# Refining a nanobody against a Tardiphaga DUF6894 protein

An aspartate in a loop of the target, a DUF6894 domain-containing protein from Tardiphaga, put a negative charge beside a largely hydrophobic surface. The starting nanobody (VHH) covered both this loop and a neighboring helical face. All structures and binding effects here were computed, and none was measured experimentally.

Target sequence: MPRFHFPIVDGTKLDDLIGVELRNEEQAKKQAELIAHQLALIQASKDARNVVVIDEDGDEVHKVPF

Starting nanobody: QVKLEESGGGLVQAGRSLRLSCAASEHLLSLLSMGWFRQAPGKERESVAVILIRQGYTSYADSVKGRFTISRDNAKKTLYLQMNSLKPEDTAVYYCAAIGPGSPEYDSWGQGTQVTVSS

In silico complex, binder last:
Amino acid sequence: MPRFHFPIVDGTKLDDLIGVELRNEEQAKKQAELIAHQLALIQASKDARNVVVIDEDGDEVHKVPF
Amino acid sequence: QVKLEESGGGLVQAGRSLRLSCAASEHLLSLLSMGWFRQAPGKERESVAVILIRQGYTSYADSVKGRFTISRDNAKKTLYLQMNSLKPEDTAVYYCAAIGPGSPEYDSWGQGTQVTVSS
């Protein structure tokens, strides 16, 4: 299974160095949406804050604001 | 499914502090996220604090910002909630919850620990 990473980027970067194995890119996008949704439920409005999806080649393949 | 067990609740006077602990049956780094939730009598359960385990990102409800701190100790497989400057409005059953890898929701919940803040 490919491994994906979900750093948080809001002007600075909090890395997800370990990541998680997920079946495919679609499942990684869904996990990023879940993370963003949970953070948005707790926090006030978001501007330049994103959950980013990094694939195992190190490429950014998706981002979700929260 | 990770098993979660809360402790540290009790009766405390307003203005005082408590620290809640949540022991997990699995290494925390295998989890996406953990959080503390609370439910007061007659109210819906609400999010209090969340931590993204791998990133270390924390987030708090407005009502507890500046008073509560979420943290964890990966070696002890334990999540904490430090609750300072407690108010009667903080009275609730507090729950620890976790989201496993690939899970679409909080799929593991503790049984809860009662926190009662008297004036």

Residues are numbered sequentially along each chain, without an antibody numbering scheme. Each variant was built on the best design so far, called the working design, and compared with it.

## The aspartate loop and the interface rim

The first variant carried R54S in CDR2. The binder's R54 formed a salt bridge with target D16 and lay against I18, G19 and V20 in the same loop. Per the model, the change probably lowered affinity. No reliable pose emerged, but serine has neither the charge nor the reach to replace that arginine.

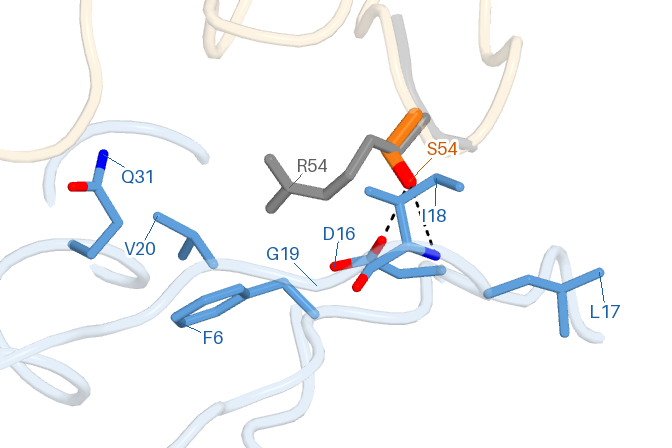
R54S near target D16, I18, G19 and V20, with the old side chain gray, the new one orange and target residues blue. The close-ups each come from a single predicted structure, whose polar contacts are dashed; the description keeps to bonds found in a majority of the models.

Next came T58A in CDR2 with P104L in CDR3. T58 had no lasting contact with the target, and P104 only grazed target L34. Given these changes, the variant was expected to roughly equal the working design. Neither replacement added a contact, suggesting that both positions were peripheral, and the pair was not kept.

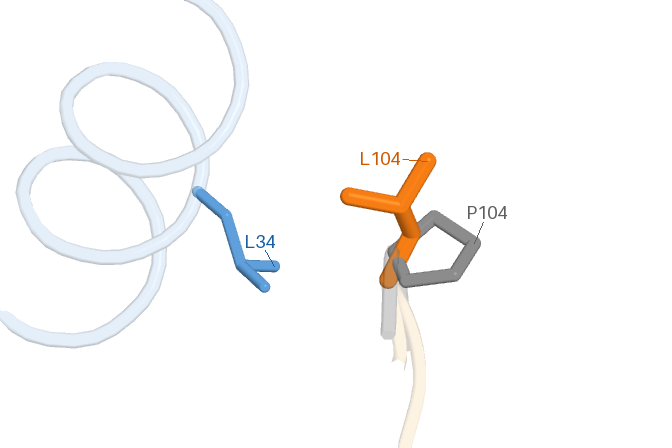
P104L beside target L34.

R54K exchanged the arginine that bridged to target D16 for another positive residue. It seemed from the prediction that this variant bound less strongly than the working design. Its pose was uncertain, but charge alone was apparently insufficient. Lysine lacks arginine's flat guanidinium group, which can donate several hydrogen bonds at once.

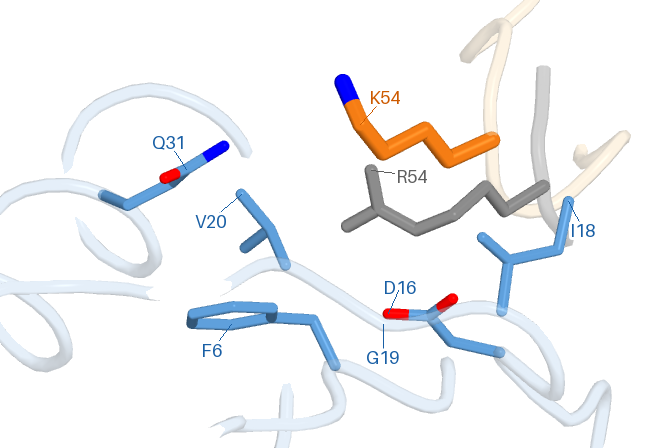
R54K with target D16, I18, G19 and V20.

R54L placed a hydrophobic side chain where arginine had met target D16, I18, G19 and V20. The predicted effect on binding was a reduction. The model gave no dependable pose. Leucine might suit the loop's nonpolar residues, but it cannot pair with an aspartate.

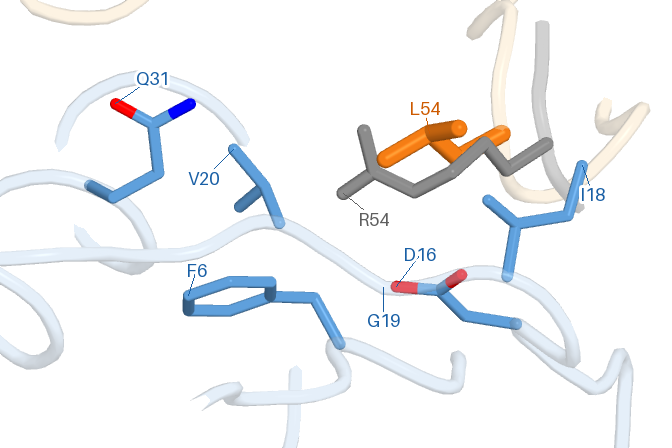
R54L and the target loop residues D16, I18, G19 and V20.

G102D altered a CDR3 glycine that brushed target L22 and Q31. Predicted affinity decreased relative to the working design. With no trustworthy pose, the cause stayed open, although aspartate adds bulk and charge while restricting a flexible backbone.

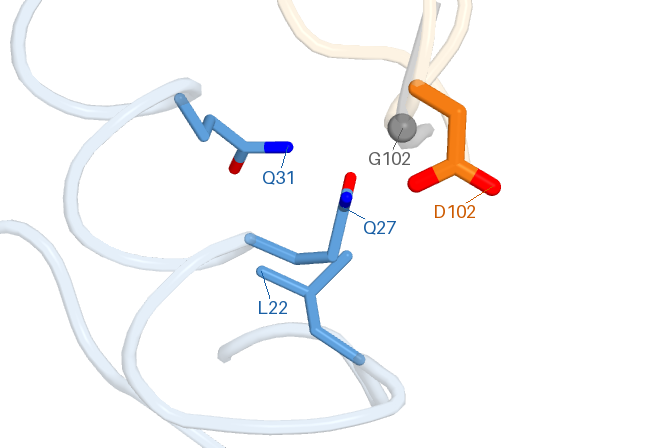
G102D near target L22, Q27 and Q31.

## The CDR2 turn and its surroundings

Q55L was combined with E105D. The binder's Q55 hydrogen-bonded to the backbone of target F6 and touched F6, I8 and D16, while E105 in CDR3 only skimmed target L34. Modelled binding deteriorated, and the complex could not be placed with confidence. Leucine's inability to make the hydrogen bond was a plausible cause, though the two changes were not separated.

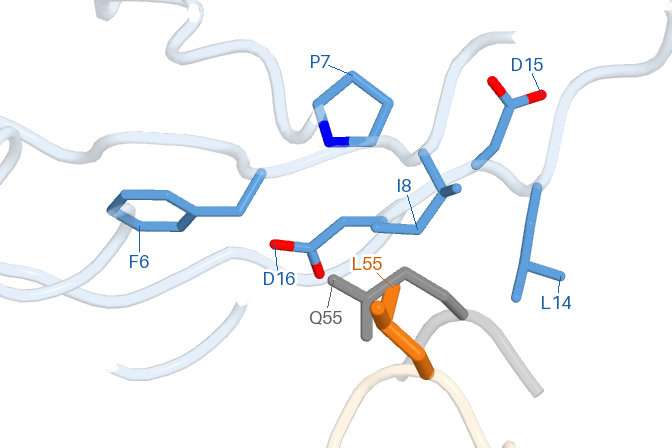
Q55L among target F6, I8 and D16.

R54P put proline in place of the arginine lying along target D16 to V20. Per the model, it probably lowered affinity by a large margin. No convincing pose was found. Besides removing the salt bridge, proline constrains the backbone and may have distorted CDR2.

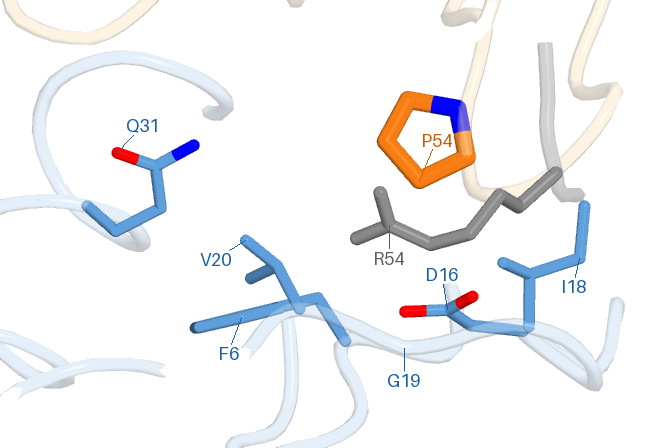
R54P alongside target D16, I18, G19 and V20.

Another variant paired Q55T with Y57F. Q55 supplied the hydrogen bond to the target's F6 backbone, while Y57 nestled among target I8, L14, L39, Q43 and F66 and hydrogen-bonded to Q43. Given both changes, the variant was expected to fall short of the working design. Its pose was unresolved. Threonine shortens the reach and phenylalanine lacks the hydroxyl, so either could have cost a hydrogen bond.

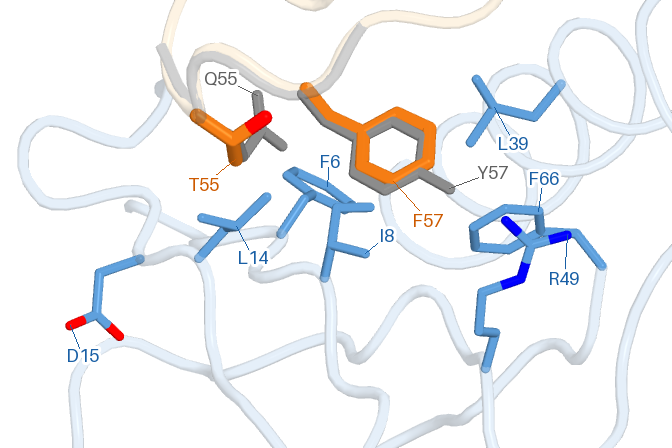
Q55T and Y57F with target F6, I8, L14, L39 and F66.

## The helical face and adjacent loops

S33T in CDR1 came with V50L in CDR2. S33 made no consistent target contact, and V50 touched only target I42. In the prediction, this variant seemed to bind more strongly, and it became the working design. L50 reached target Q38 and L39 as well as I42, the binder's Y57 gained contact with target D10, and T33 stayed off the target. Fuller coverage of the helix by leucine was the likeliest explanation, but neither change was tested alone.

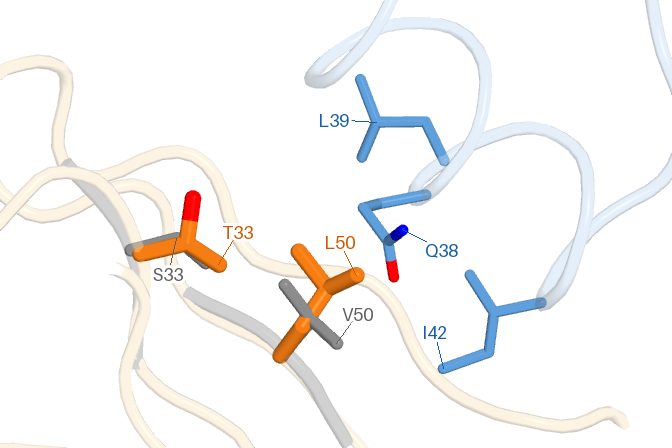
V50L and S33T, shown with target Q38, L39 and I42.

Q55V replaced the glutamine that bonded to the target's F6 backbone and rested against I8 and D16. The computed effect on binding was a large reduction. V55 touched target D15 and D16 instead, and the binder's Y57 lost its contact with target D10, including a hydrogen bond present in the working design. Like leucine and threonine, valine probably could not reproduce the bond made by glutamine's long, polar side chain.

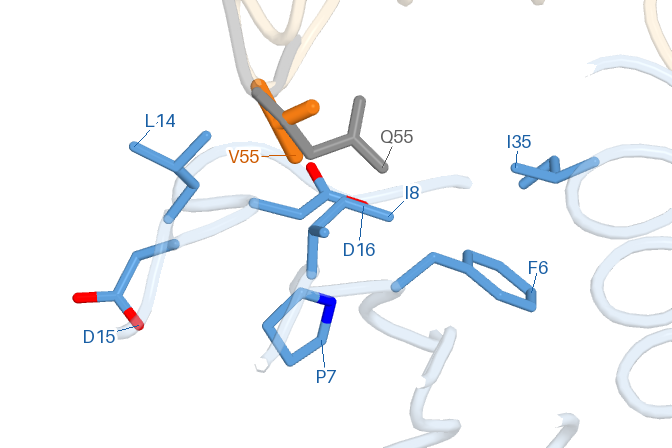
Q55V with target F6, I8, D15 and D16.

R54L was tried again on the updated design, where R54 bridged to target D16 and touched G19 and V20. Predicted affinity decreased. Leucine lay against target D16, I18 and G19 without a salt bridge. The binder's L32 also lost target I35, and Y57 lost its hydrogen bond and packing with target D10. Nonpolar contact apparently could not replace arginine's hold on the loop.

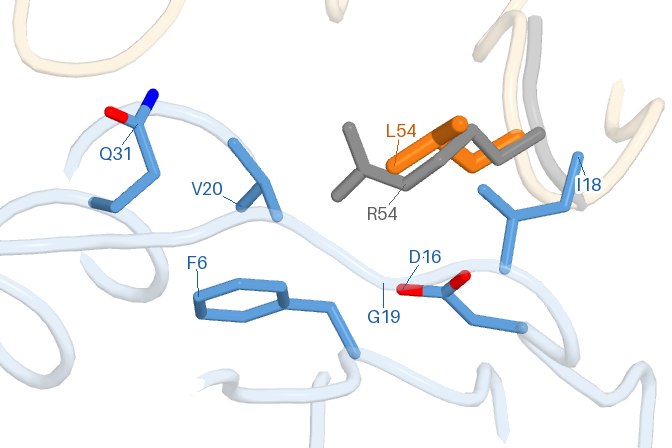
R54L against target D16, I18 and G19.

E105R and Y106F changed CDR3, where E105 grazed target L34 and Y106 leaned on target Q38. Modelled binding deteriorated. Both replacements kept those contacts, although the binder's Y57 again lost its interactions with target D10. The local contacts did not explain the result or single out either change.

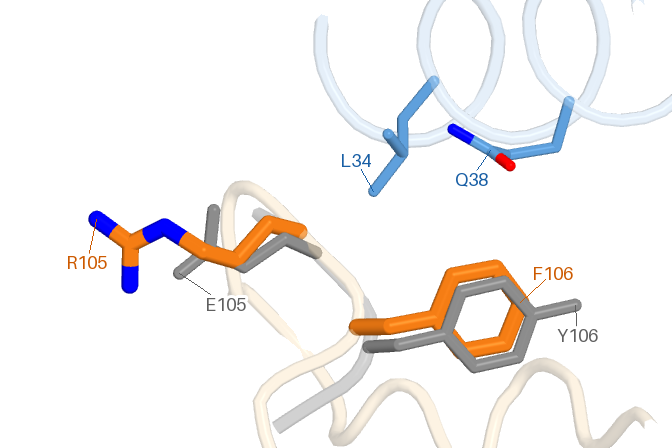
E105R and Y106F near target L34 and Q38.

S59L replaced a CDR2 serine that hydrogen-bonded to target Q43. Per the model, it probably boosted affinity, and it was carried forward. L59 settled against target L39, I42 and Q43, and the backbone of the binder's Y60 gained a hydrogen bond to Q43, while Y106 lost contact with target Q38. Leucine likely helped by covering hydrophobic surface while Q43 still found a polar partner.

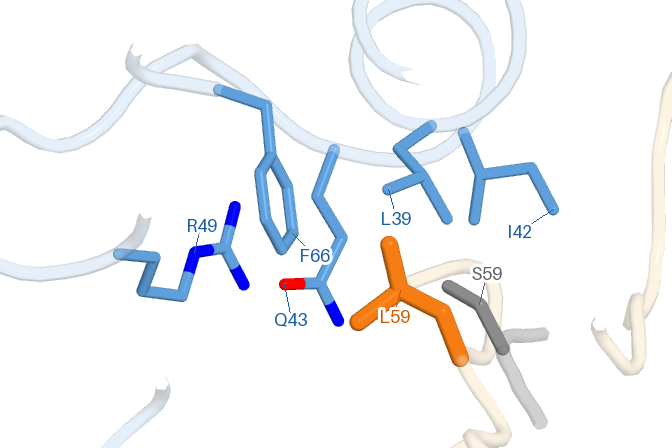
S59L beside target L39, I42 and Q43.

L50P changed the leucine that now touched target L39 and I42. Given this change, the variant was expected to fall short of the working design. P50 reached only I42, although the binder's Y106 regained target Q38. Like the original valine, proline seemed too short to span the patch, and it may also have strained the backbone.

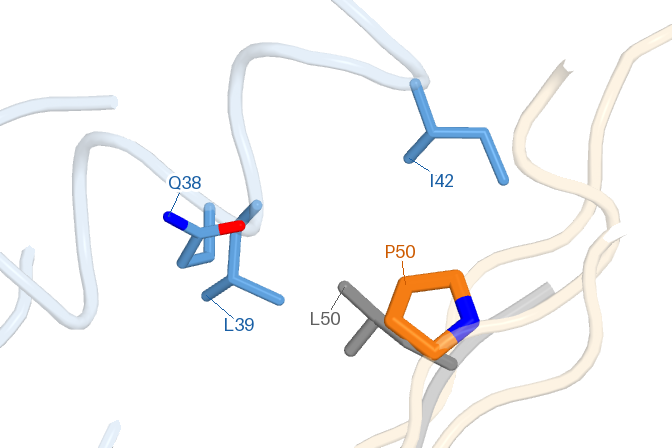
L50P with target Q38, L39 and I42.

## The center and edges of the site

R54K was revisited with R54 now hydrogen-bonding to target Q31, in addition to its D16 salt bridge and contacts with I18, G19 and V20. The variant seemed, by prediction, to bind far less strongly than the working design. K54 merely brushed target D15, D16 and G19. This suggested again that arginine's shape and hydrogen bonding mattered beyond its charge.

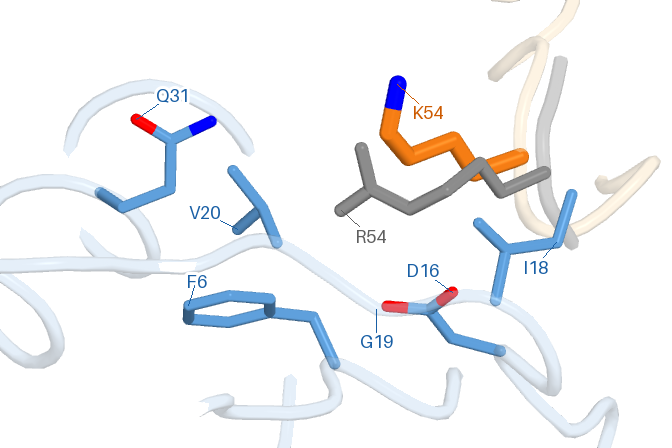
R54K near target D16, G19 and Q31.

L52V shortened a CDR2 side chain seated among target I8, I35 and L39. The predicted effect on binding was an improvement, and the change was kept. V52 retained all three neighbors, while the binder's L50 and Y106 gained contact with target Q38, and I99 with target L34. The smaller residue may have let the surrounding surface sit closer to the helix.

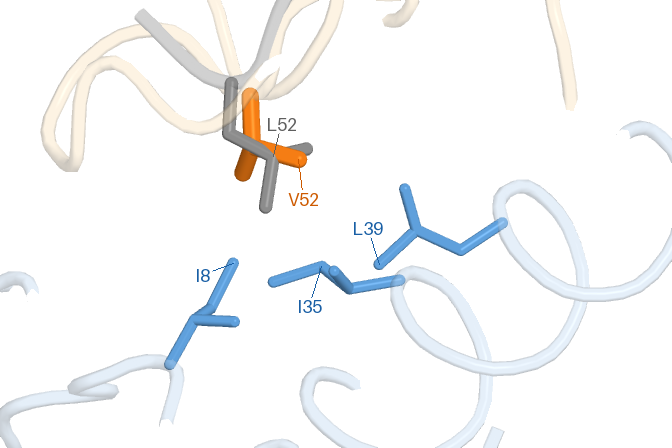
L52V among target I8, I35 and L39.

G56F was paired with P104T. G56 in CDR2 lightly touched target L14, and P104 lightly touched target L34. Predicted affinity decreased relative to the working design. F56 found no stable contact, and T104 remained marginal. The binder's R54 gained target I18 but lost its hydrogen bond to Q31, and L32 lost target L34. Replacing glycine may have shifted CDR2, though the proline change could also have contributed.

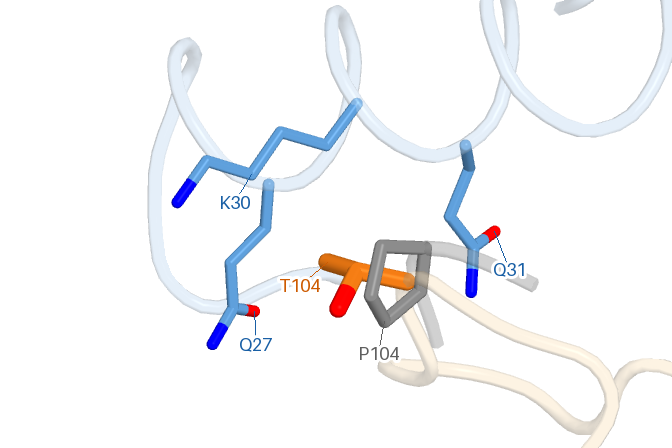
P104T with target Q27, K30 and Q31, the old binder laid onto the new pose.

## The whole interface

The best design carried S33T, V50L, L52V and S59L. It had a confidently modelled interface and was predicted to bind far better than the starting nanobody.

Final nanobody: QVKLEESGGGLVQAGRSLRLSCAASEHLLSLLTMGWFRQAPGKERESVALIVIRQGYTLYADSVKGRFTISRDNAKKTLYLQMNSLKPEDTAVYYCAAIGPGSPEYDSWGQGTQVTVSS

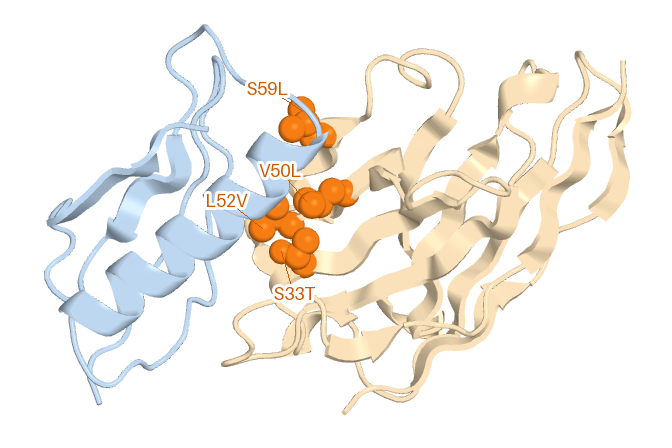
The final complex, with the target pale blue, the binder pale orange and side chains that differ from the start as orange spheres.

The predictions favored specific polar partners for the target's loops. Binder position 54 called for arginine, which paired with target D16 and hydrogen-bonded to Q31. Position 55 favored glutamine, which reached the target's F6 backbone. Y57 joined hydrophobic packing with a hydrogen bond to target D10, although it was never changed alone.

On the helical face, the predictions favored hydrophobic side chains sized to the available space: leucines at binder positions 50 and 59 over target L39 and I42, and the smaller valine at 52 among target I8, I35 and L39. The binder's L32, S47, I99 and Y106 and the Y60 backbone completed the interface.

The predictions argued against replacing binder R54, even with lysine, against aliphatic or short residues at 55, and against proline at 50 or 54. Variants that replaced the glycines at 56 or 102 also fared worse, and none that altered the CDR3 rim brought a predicted gain.